Nanobody mutations against a Sulfolobaceae metallopeptidase

The target was a metallopeptidase from the archaeal family Sulfolobaceae. Its sequence: MRMRKLKLVCNEKINLMPSFGIMTDIVTEELKEELRKKLGREIPNVSVEFVNYLPPQVLAYVRANDYTIYVNYEQYMRAKRMGYEYEYLYVILLHEYLHVVGIADEREVRRIDLEMVRDKFGENSTAYKIALNLADPRDIYLNESQRLGGKPNTFM

The site combined a stretch of loop with neighbouring helices, and the binder was a 124-residue nanobody (VHH). Its starting sequence: QWQLVESGGGLVQAGGSLRLSCTASGRSISTLAMGWYRQTAGNEREWVAYISRRGSTDYADSVKGRFTISRDNAKNTVYLQMNSLKPEDTAVYYCAAYEYYSGSDYGIPREISWGQGTPVTVSS

Backbone model:
Amino acid sequence: MRMRKLKLVCNEKINLMPSFGIMTDIVTEELKEELRKKLGREIPNVSVEFVNYLPPQVLAYVRANDYTIYVNYEQYMRAKRMGYEYEYLYVILLHEYLHVVGIADEREVRRIDLEMVRDKFGENSTAYKIALNLADPRDIYLNESQRLGGKPNTFM
Amino acid sequence: QWQLVESGGGLVQAGGSLRLSCTASGRSISTLAMGWYRQTAGNEREWVAYISRRGSTDYADSVKGRFTISRDNAKNTVYLQMNSLKPEDTAVYYCAAYEYYSGSDYGIPREISWGQGTPVTVSS
């Protein structure tokens, strides 16, 4: 049974390896359950697509009303080559899922993001360092020695 | 509330040049990164050029060396200078604005705003 749609919507074929689909399914199912517990409400399904048309500075975005998270393929591949595929996807997709569930206050999104990542991976984890880089550049200055991974990106 | 309006599109001969403008109203672009995208019929919109808040630029490979993005914050306007135009550059061109978290030019913008588009046709 398919828990989430995996689709390729692009103006060129992107080789979507089975491991991409499996990892995104694992992460989105984890996030759905964890958000349900954290927020105490029904959490919608999301779809994940990898795209190659985004500028390097945009890591991901979501389109309103269709609940598809579009992930920058080249930036994801950079994280995967560095050994952080799971951590990167968890952090990126968590951030977008919080927007999908309608949390409008960016401070609240950032707080929940950091809380959940810390609780799952720990404060010394690569995932936590990635999450800090996404949240607020001023917070990066406070934790500059922990600044690793990609730069923040997102959505409307 | 606020909007991006593209202008300067039209019909041009292959090998020619065209300059697109994107003017914002209702908000200053000085705190925004800006970009250009294009879309042909039946295809997905494609990124063309990016300019950071501080003026750093980046381009899609298909236009490198031919297109130049620039910004004039005093005029609240972003430009795309298109030189050595080819028929495959025919598209509707869209301006985009990226609102990042404070102090950032990267990552996941809080919002992406789009213009209505200006058509460009390059005849052979």

The target loop ran from Tyr53 to Arg63, and the helical residues included Ile92, His95, Glu96, His99, Glu106 and Leu134. Numbering is sequential along each chain and follows no antibody scheme. All structures and outcomes here were predicted by computation, and none was tested in the laboratory.

The first variant carried Pro109→Val in the binder's CDR3. The starting design had no reliable pose, so the proline's contacts were unknown. Introduced into this binder, the mutation was a large improvement for predicted binding, and the variant became the current lead. Val109 lay against target Val58 and Tyr61 and formed a main-chain hydrogen bond with Ala60. Proline lacks a backbone NH, so replacing it probably let CDR3 pair with the target loop.

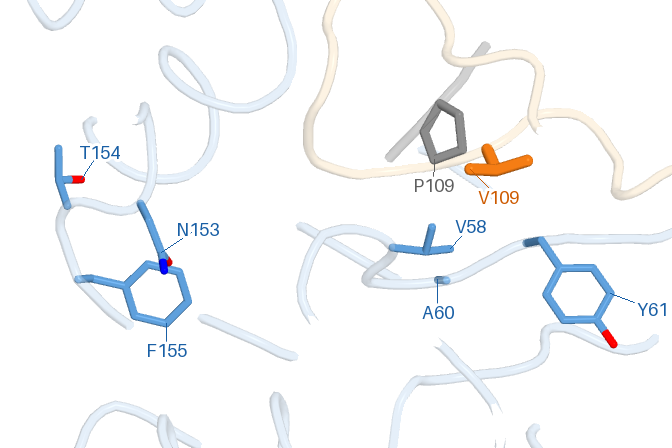
Pro109→Val, with the old side chain in gray, the new one in orange and target residues, including Val58, Ala60 and Tyr61, in blue. The close-ups each come from a single predicted structure, whose polar contacts are dashed; the text goes by what most predictions agree on, which may be fewer bonds.

Tyr98→Thr/Tyr106→Arg replaced two CDR3 tyrosines, the first resting on target Pro55 and Val58, the second on Gln57, Leu59 and Asn133. The predicted outcome was a loss of affinity. Arg106 made a salt bridge with target Asp136, but Thr98 only grazed Val58, and binder Tyr37 and Tyr100 lost their hydrogen bonds to the loop. The salt bridge apparently could not offset the looser hold there.

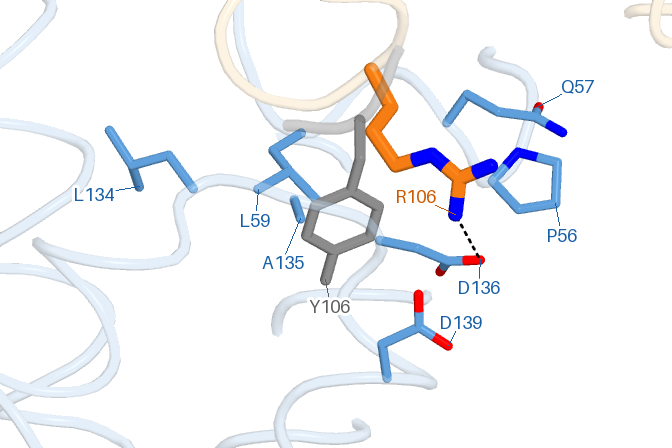
Tyr106→Arg with target Gln57, Leu59, Ala135 and Asp136.

Tyr106→Asp changed only the tyrosine on target Gln57, Leu59 and Asn133. Set against the current lead, this variant was a weaker binder in the model. The pose moved, and Asp106 touched target Leu134 and sat close to Glu106. Charge repulsion and lost ring packing may both have contributed.

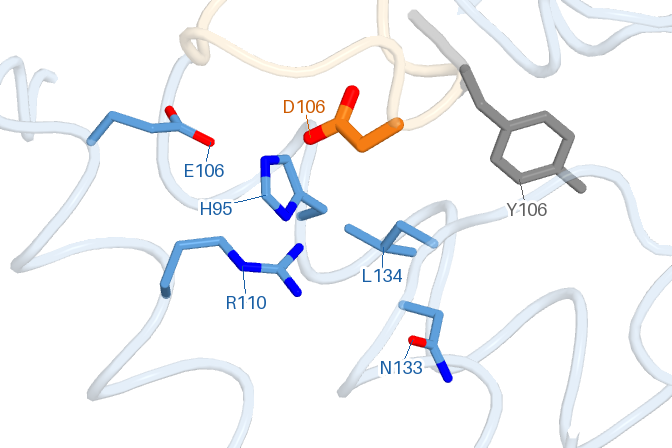
Tyr106→Asp, with the old binder laid onto the new pose, beside target Glu106, Asn133 and Leu134.

Ile108→Leu/Arg110→Lys altered an isoleucine nestled among target Ala60, Ile92, His95, Glu96 and Leu134, and an arginine that brushed Val62 and Glu106. Engineered into the current lead, the pair roughly preserved predicted binding and was not kept. Leu108 retained all those neighbours except Leu134, Lys110 stayed marginal, and binder Tyr101 gained a hydrogen bond to target Glu96. Such similar side chains seemed able to do much the same job.

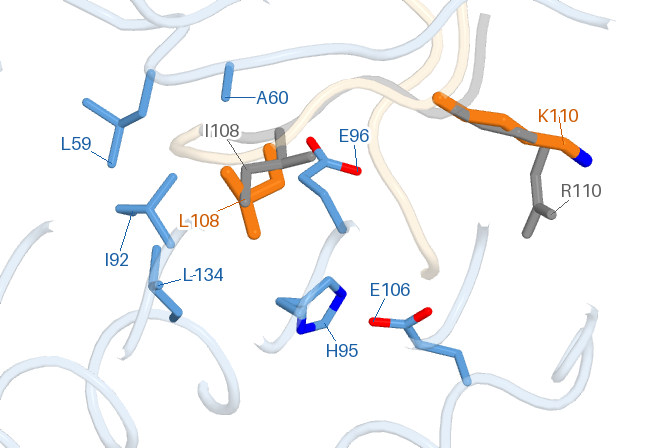
Ile108→Leu/Arg110→Lys with target Ala60, Ile92, His95, Glu96 and Glu106.

Tyr50→Gln/Tyr106→Val removed a CDR2 ring from target Pro55 and Gln57, and the CDR3 ring from Gln57, Leu59 and Asn133. According to the prediction, the variant bound far worse than the current lead. It could not be placed reliably on the target, perhaps because two supports around Gln57 went at once.

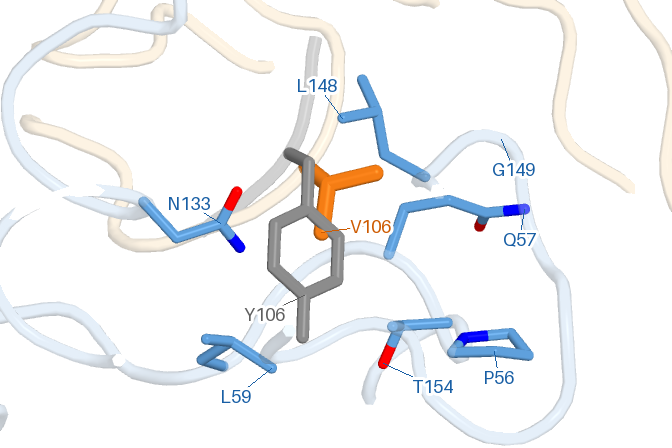
Tyr106→Val with target Gln57, Leu59 and Asn133.

Tyr100→Trp enlarged a CDR3 residue that leaned on target Val58 and hydrogen-bonded to the backbone of Gln57. The mutation was a large setback for predicted binding. Trp100 still met Val58, but the hydrogen bond was gone and binder Tyr101 left target His95. The tyrosine's hydroxyl and shape probably mattered more than extra aromatic surface.

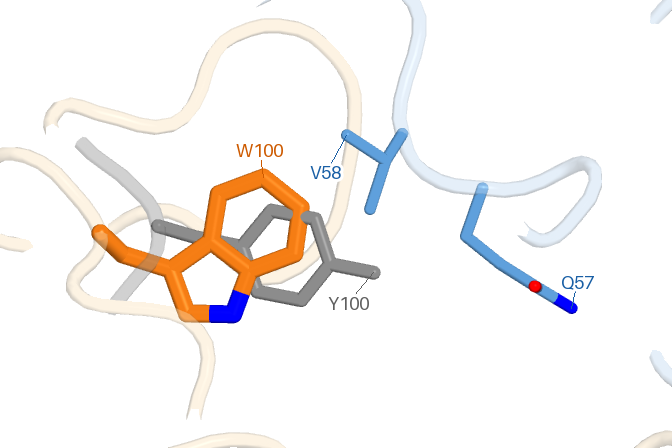
Tyr100→Trp with target Gln57 and Val58.

Gly107→Asn added a side chain where the binder's backbone paired with that of target Gln57 and Leu59. The prediction was a drop in affinity. Asn107 touched target Gln57, Leu59 and Pro137 but kept only the backbone bond to Leu59, and binder Tyr100 came off the loop. Close pairing here may depend on glycine's small size or flexibility.

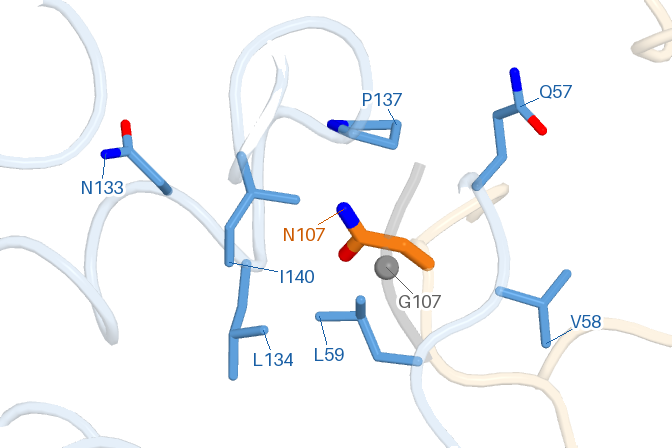
Gly107→Asn with target Gln57, Leu59 and Pro137.

Ser102→Gly/Ile108→Phe changed a serine that skimmed target Glu106 and the isoleucine among Ala60, Ile92, His95, Glu96 and Leu134. Compared with the current lead, the variant was a stronger predicted binder, and both mutations were carried forward. Each position kept its neighbours, while binder Gly107 gained a backbone bond with target Ala60. The ring may have filled the pocket better, or the glycine may have let CDR3 settle; the two effects were not separated.

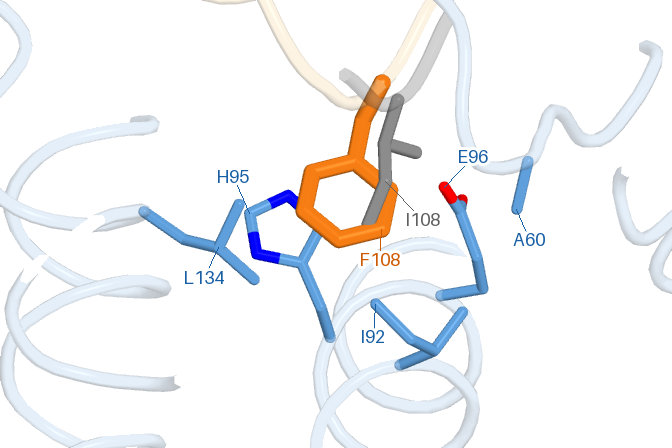
Ile108→Phe with target Ala60, Ile92, His95, Glu96 and Leu134.

Tyr98→Thr/Tyr100→Ala shortened two residues lying on target Val58, the first also touching Pro55 and the second bonded to the Gln57 backbone. Built into the current lead, the mutations greatly loosened modelled binding. No dependable pose emerged, which suggested that these rings helped anchor the binder on the loop.

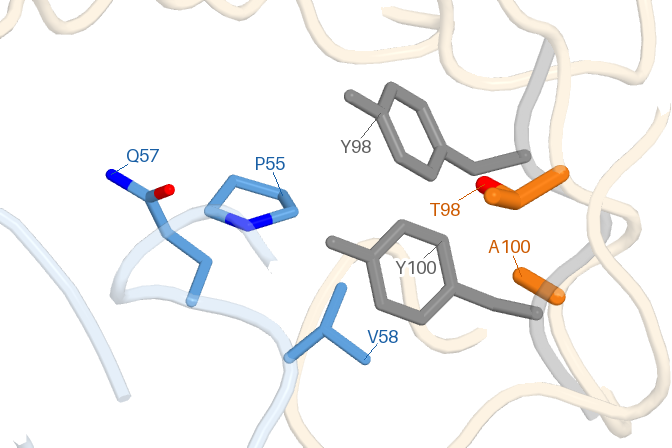
Tyr98→Thr/Tyr100→Ala with target Pro55, Gln57 and Val58.

Gly107→Val/Val109→Leu enlarged the glycine paired with target Gln57, Leu59 and Ala60, and the valine on Val58 and Tyr61. The variant was predicted to bind worse than the current lead. Leu109 kept the valine's contacts and added a backbone bond to target Val62, but Val107 paired only with Leu59, and binder Tyr98 and Tyr100 left Val58. Bulk at 107 was the likelier cause, given the asparagine result.

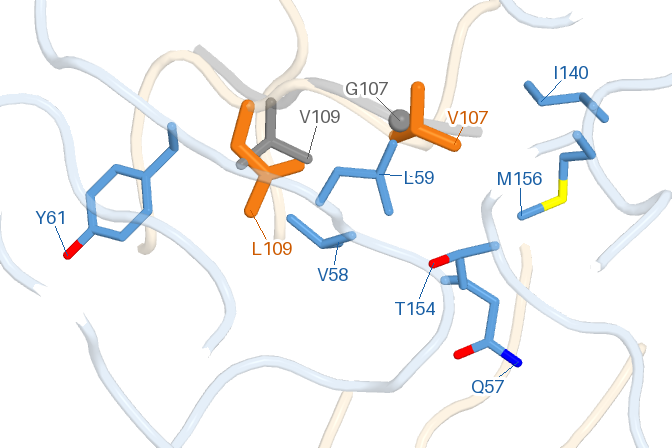
Gly107→Val/Val109→Leu with target Gln57, Val58, Leu59 and Tyr61.

Tyr101→Leu/Tyr106→Gln replaced one tyrosine on target His99 and Glu106 and another that now lay on Gln57, Leu59, Leu134 and Ile140. Together they were a major setback for computed binding. Leu101 reached only His99, while Gln106 met target Gln57 and Met156. Giving up the ring's hydrophobic contacts plausibly explained part of the loss.

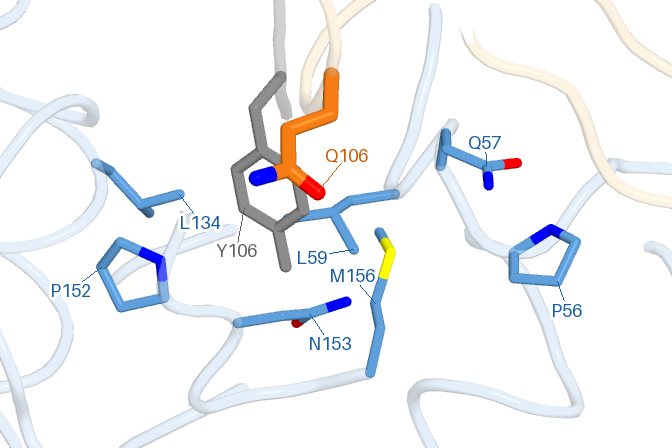
Tyr106→Gln with target Gln57, Leu59, Leu134 and Met156.

Asp58→Thr/Tyr101→Leu changed a CDR2 aspartate hydrogen-bonded to target Gln57, along with the tyrosine on His99 and Glu106. The computed outcome was lower affinity. Thr58 kept the hydrogen bond and touched target Pro56, whereas Leu101 again missed Glu106. That pointed to position 101, though neither mutation was tried alone.

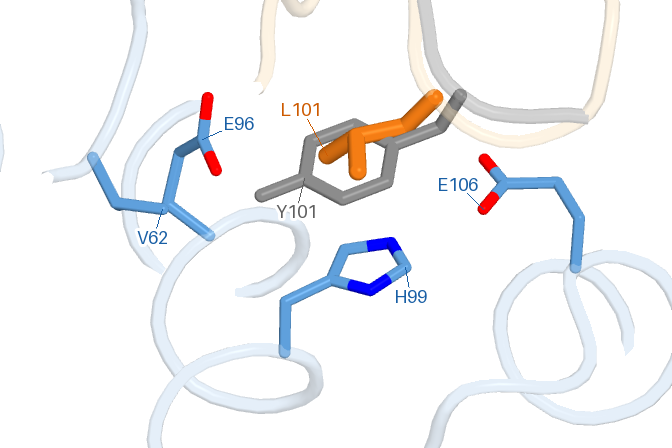
Tyr101→Leu with target His99 and Glu106.

Tyr101→Ser/Arg110→Leu replaced the same tyrosine and an arginine in glancing contact with target Val62 and Arg63. Next to the current lead, this was a weaker predicted binder. Both new residues touched target His99, and Ser101 hydrogen-bonded to Glu106. These contacts did not readily explain the decline.

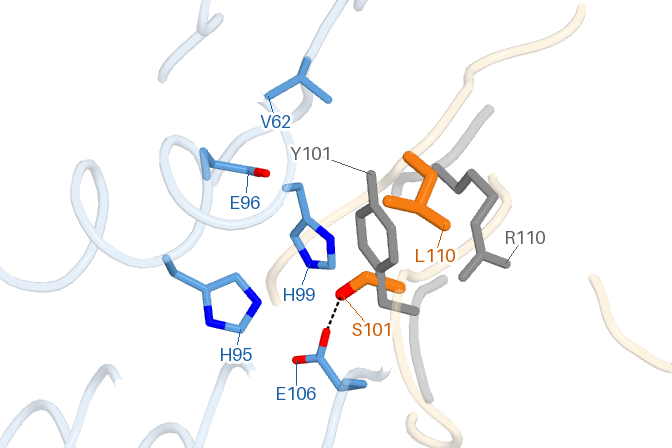
Tyr101→Ser/Arg110→Leu with target Val62, His99 and Glu106.

Tyr101→Asn/Gly107→Ala altered the tyrosine on target His99 and Glu106 and the glycine bonded to Gln57, Leu59 and Ala60. In the model, the variant bound far worse than the current lead. There was no trustworthy pose to inspect. Even a methyl group at 107 may have disturbed the pairing, but the smaller residue at 101 could also have contributed.

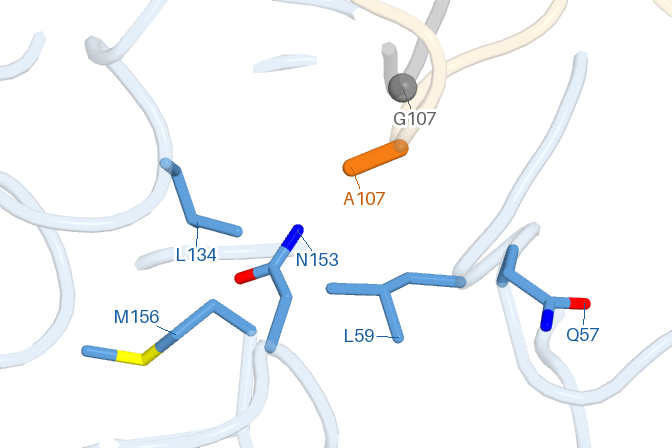
Gly107→Ala with target Gln57, Leu59 and Leu134.

Ser28→Thr/Tyr101→Arg changed a CDR1 serine with no consistent target contact and, again, the tyrosine on His99 and Glu106. The pair improved predicted binding, and both mutations entered the current lead. Arg101 kept both neighbours and added hydrogen bonds to target His99 and the Val62 backbone, while Thr28 made no lasting contact. A long, positively charged hydrogen-bond donor probably suited this patch beside Glu106, although the arginine was not tested by itself.

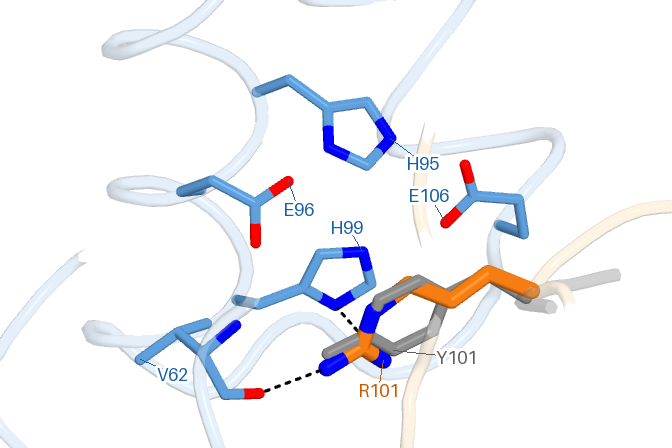
Tyr101→Arg with target Val62, His99 and Glu106.

Gly102→Arg/Gly107→Arg replaced one glycine that just reached target Glu106 and another paired with Gln57, Leu59 and Ala60. Placed in the current lead, the mutations sharply loosened predicted binding. Arg102 made a backbone bond with target Glu106, and Arg107 bonded to the backbone of Pro56 and Gln57. However, main-chain pairing at 107 survived only with Leu59, and binder Tyr100 lost its hold on the loop. The new bonds apparently did not repay that disruption.

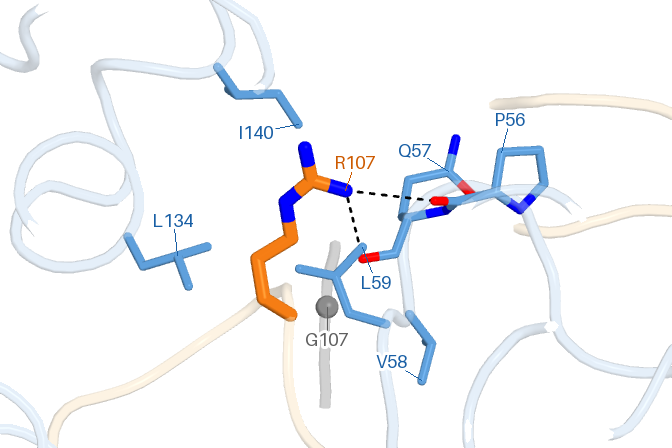
Gly107→Arg with target Pro56, Gln57 and Leu59.

The best design overall carried Ser28→Thr/Tyr101→Arg/Ser102→Gly/Ile108→Phe/Pro109→Val. It had a confidently modelled interface and was predicted to bind far better than the start. Its sequence: QWQLVESGGGLVQAGGSLRLSCTASGRTISTLAMGWYRQTAGNEREWVAYISRRGSTDYADSVKGRFTISRDNAKNTVYLQMNSLKPEDTAVYYCAAYEYRGGSDYGFVREISWGQGTPVTVSS

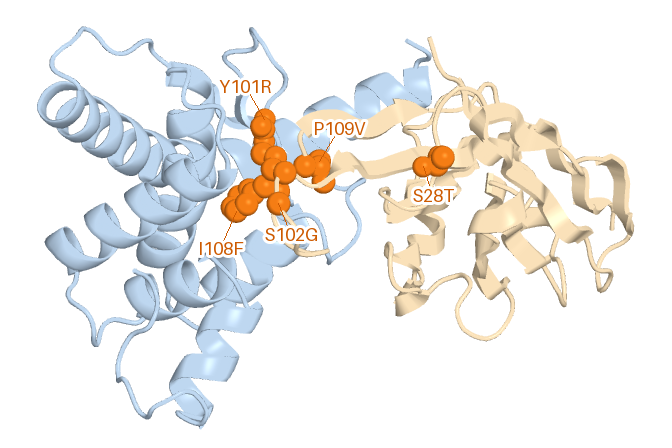
The whole final complex, with the target in pale blue, the binder in pale orange and side chains that differ from the start as orange spheres.

Against this target, the predictions favored a CDR3 whose backbone paired with the loop from Gln57 to Ala60. That meant glycine at binder position 107 and valine rather than proline at 109, lying on target Val58 and Tyr61. Between them, position 108 suited a hydrophobic side chain facing target Ile92, His95 and Leu134, with phenylalanine doing best in company with binder Gly102. At 101, they favored a long hydrogen-bonding side chain, such as arginine, spanning target Val62, His99 and Glu106.

The predictions also favored keeping binder tyrosines 50, 98, 100 and 106 around the target loop, with framework Tyr37 and Trp47 and CDR2 Asp58 adding contacts nearby. The evidence was most direct for 100 and 106, which were mutated singly. The changes to avoid were a side chain at 107, an acid at 106, tryptophan at 100, shorter residues at 101 and removal of the loop-facing rings. Every variant that broke the bond from binder Tyr100 to the target Gln57 backbone was predicted to bind more weakly, whatever contacts it gained.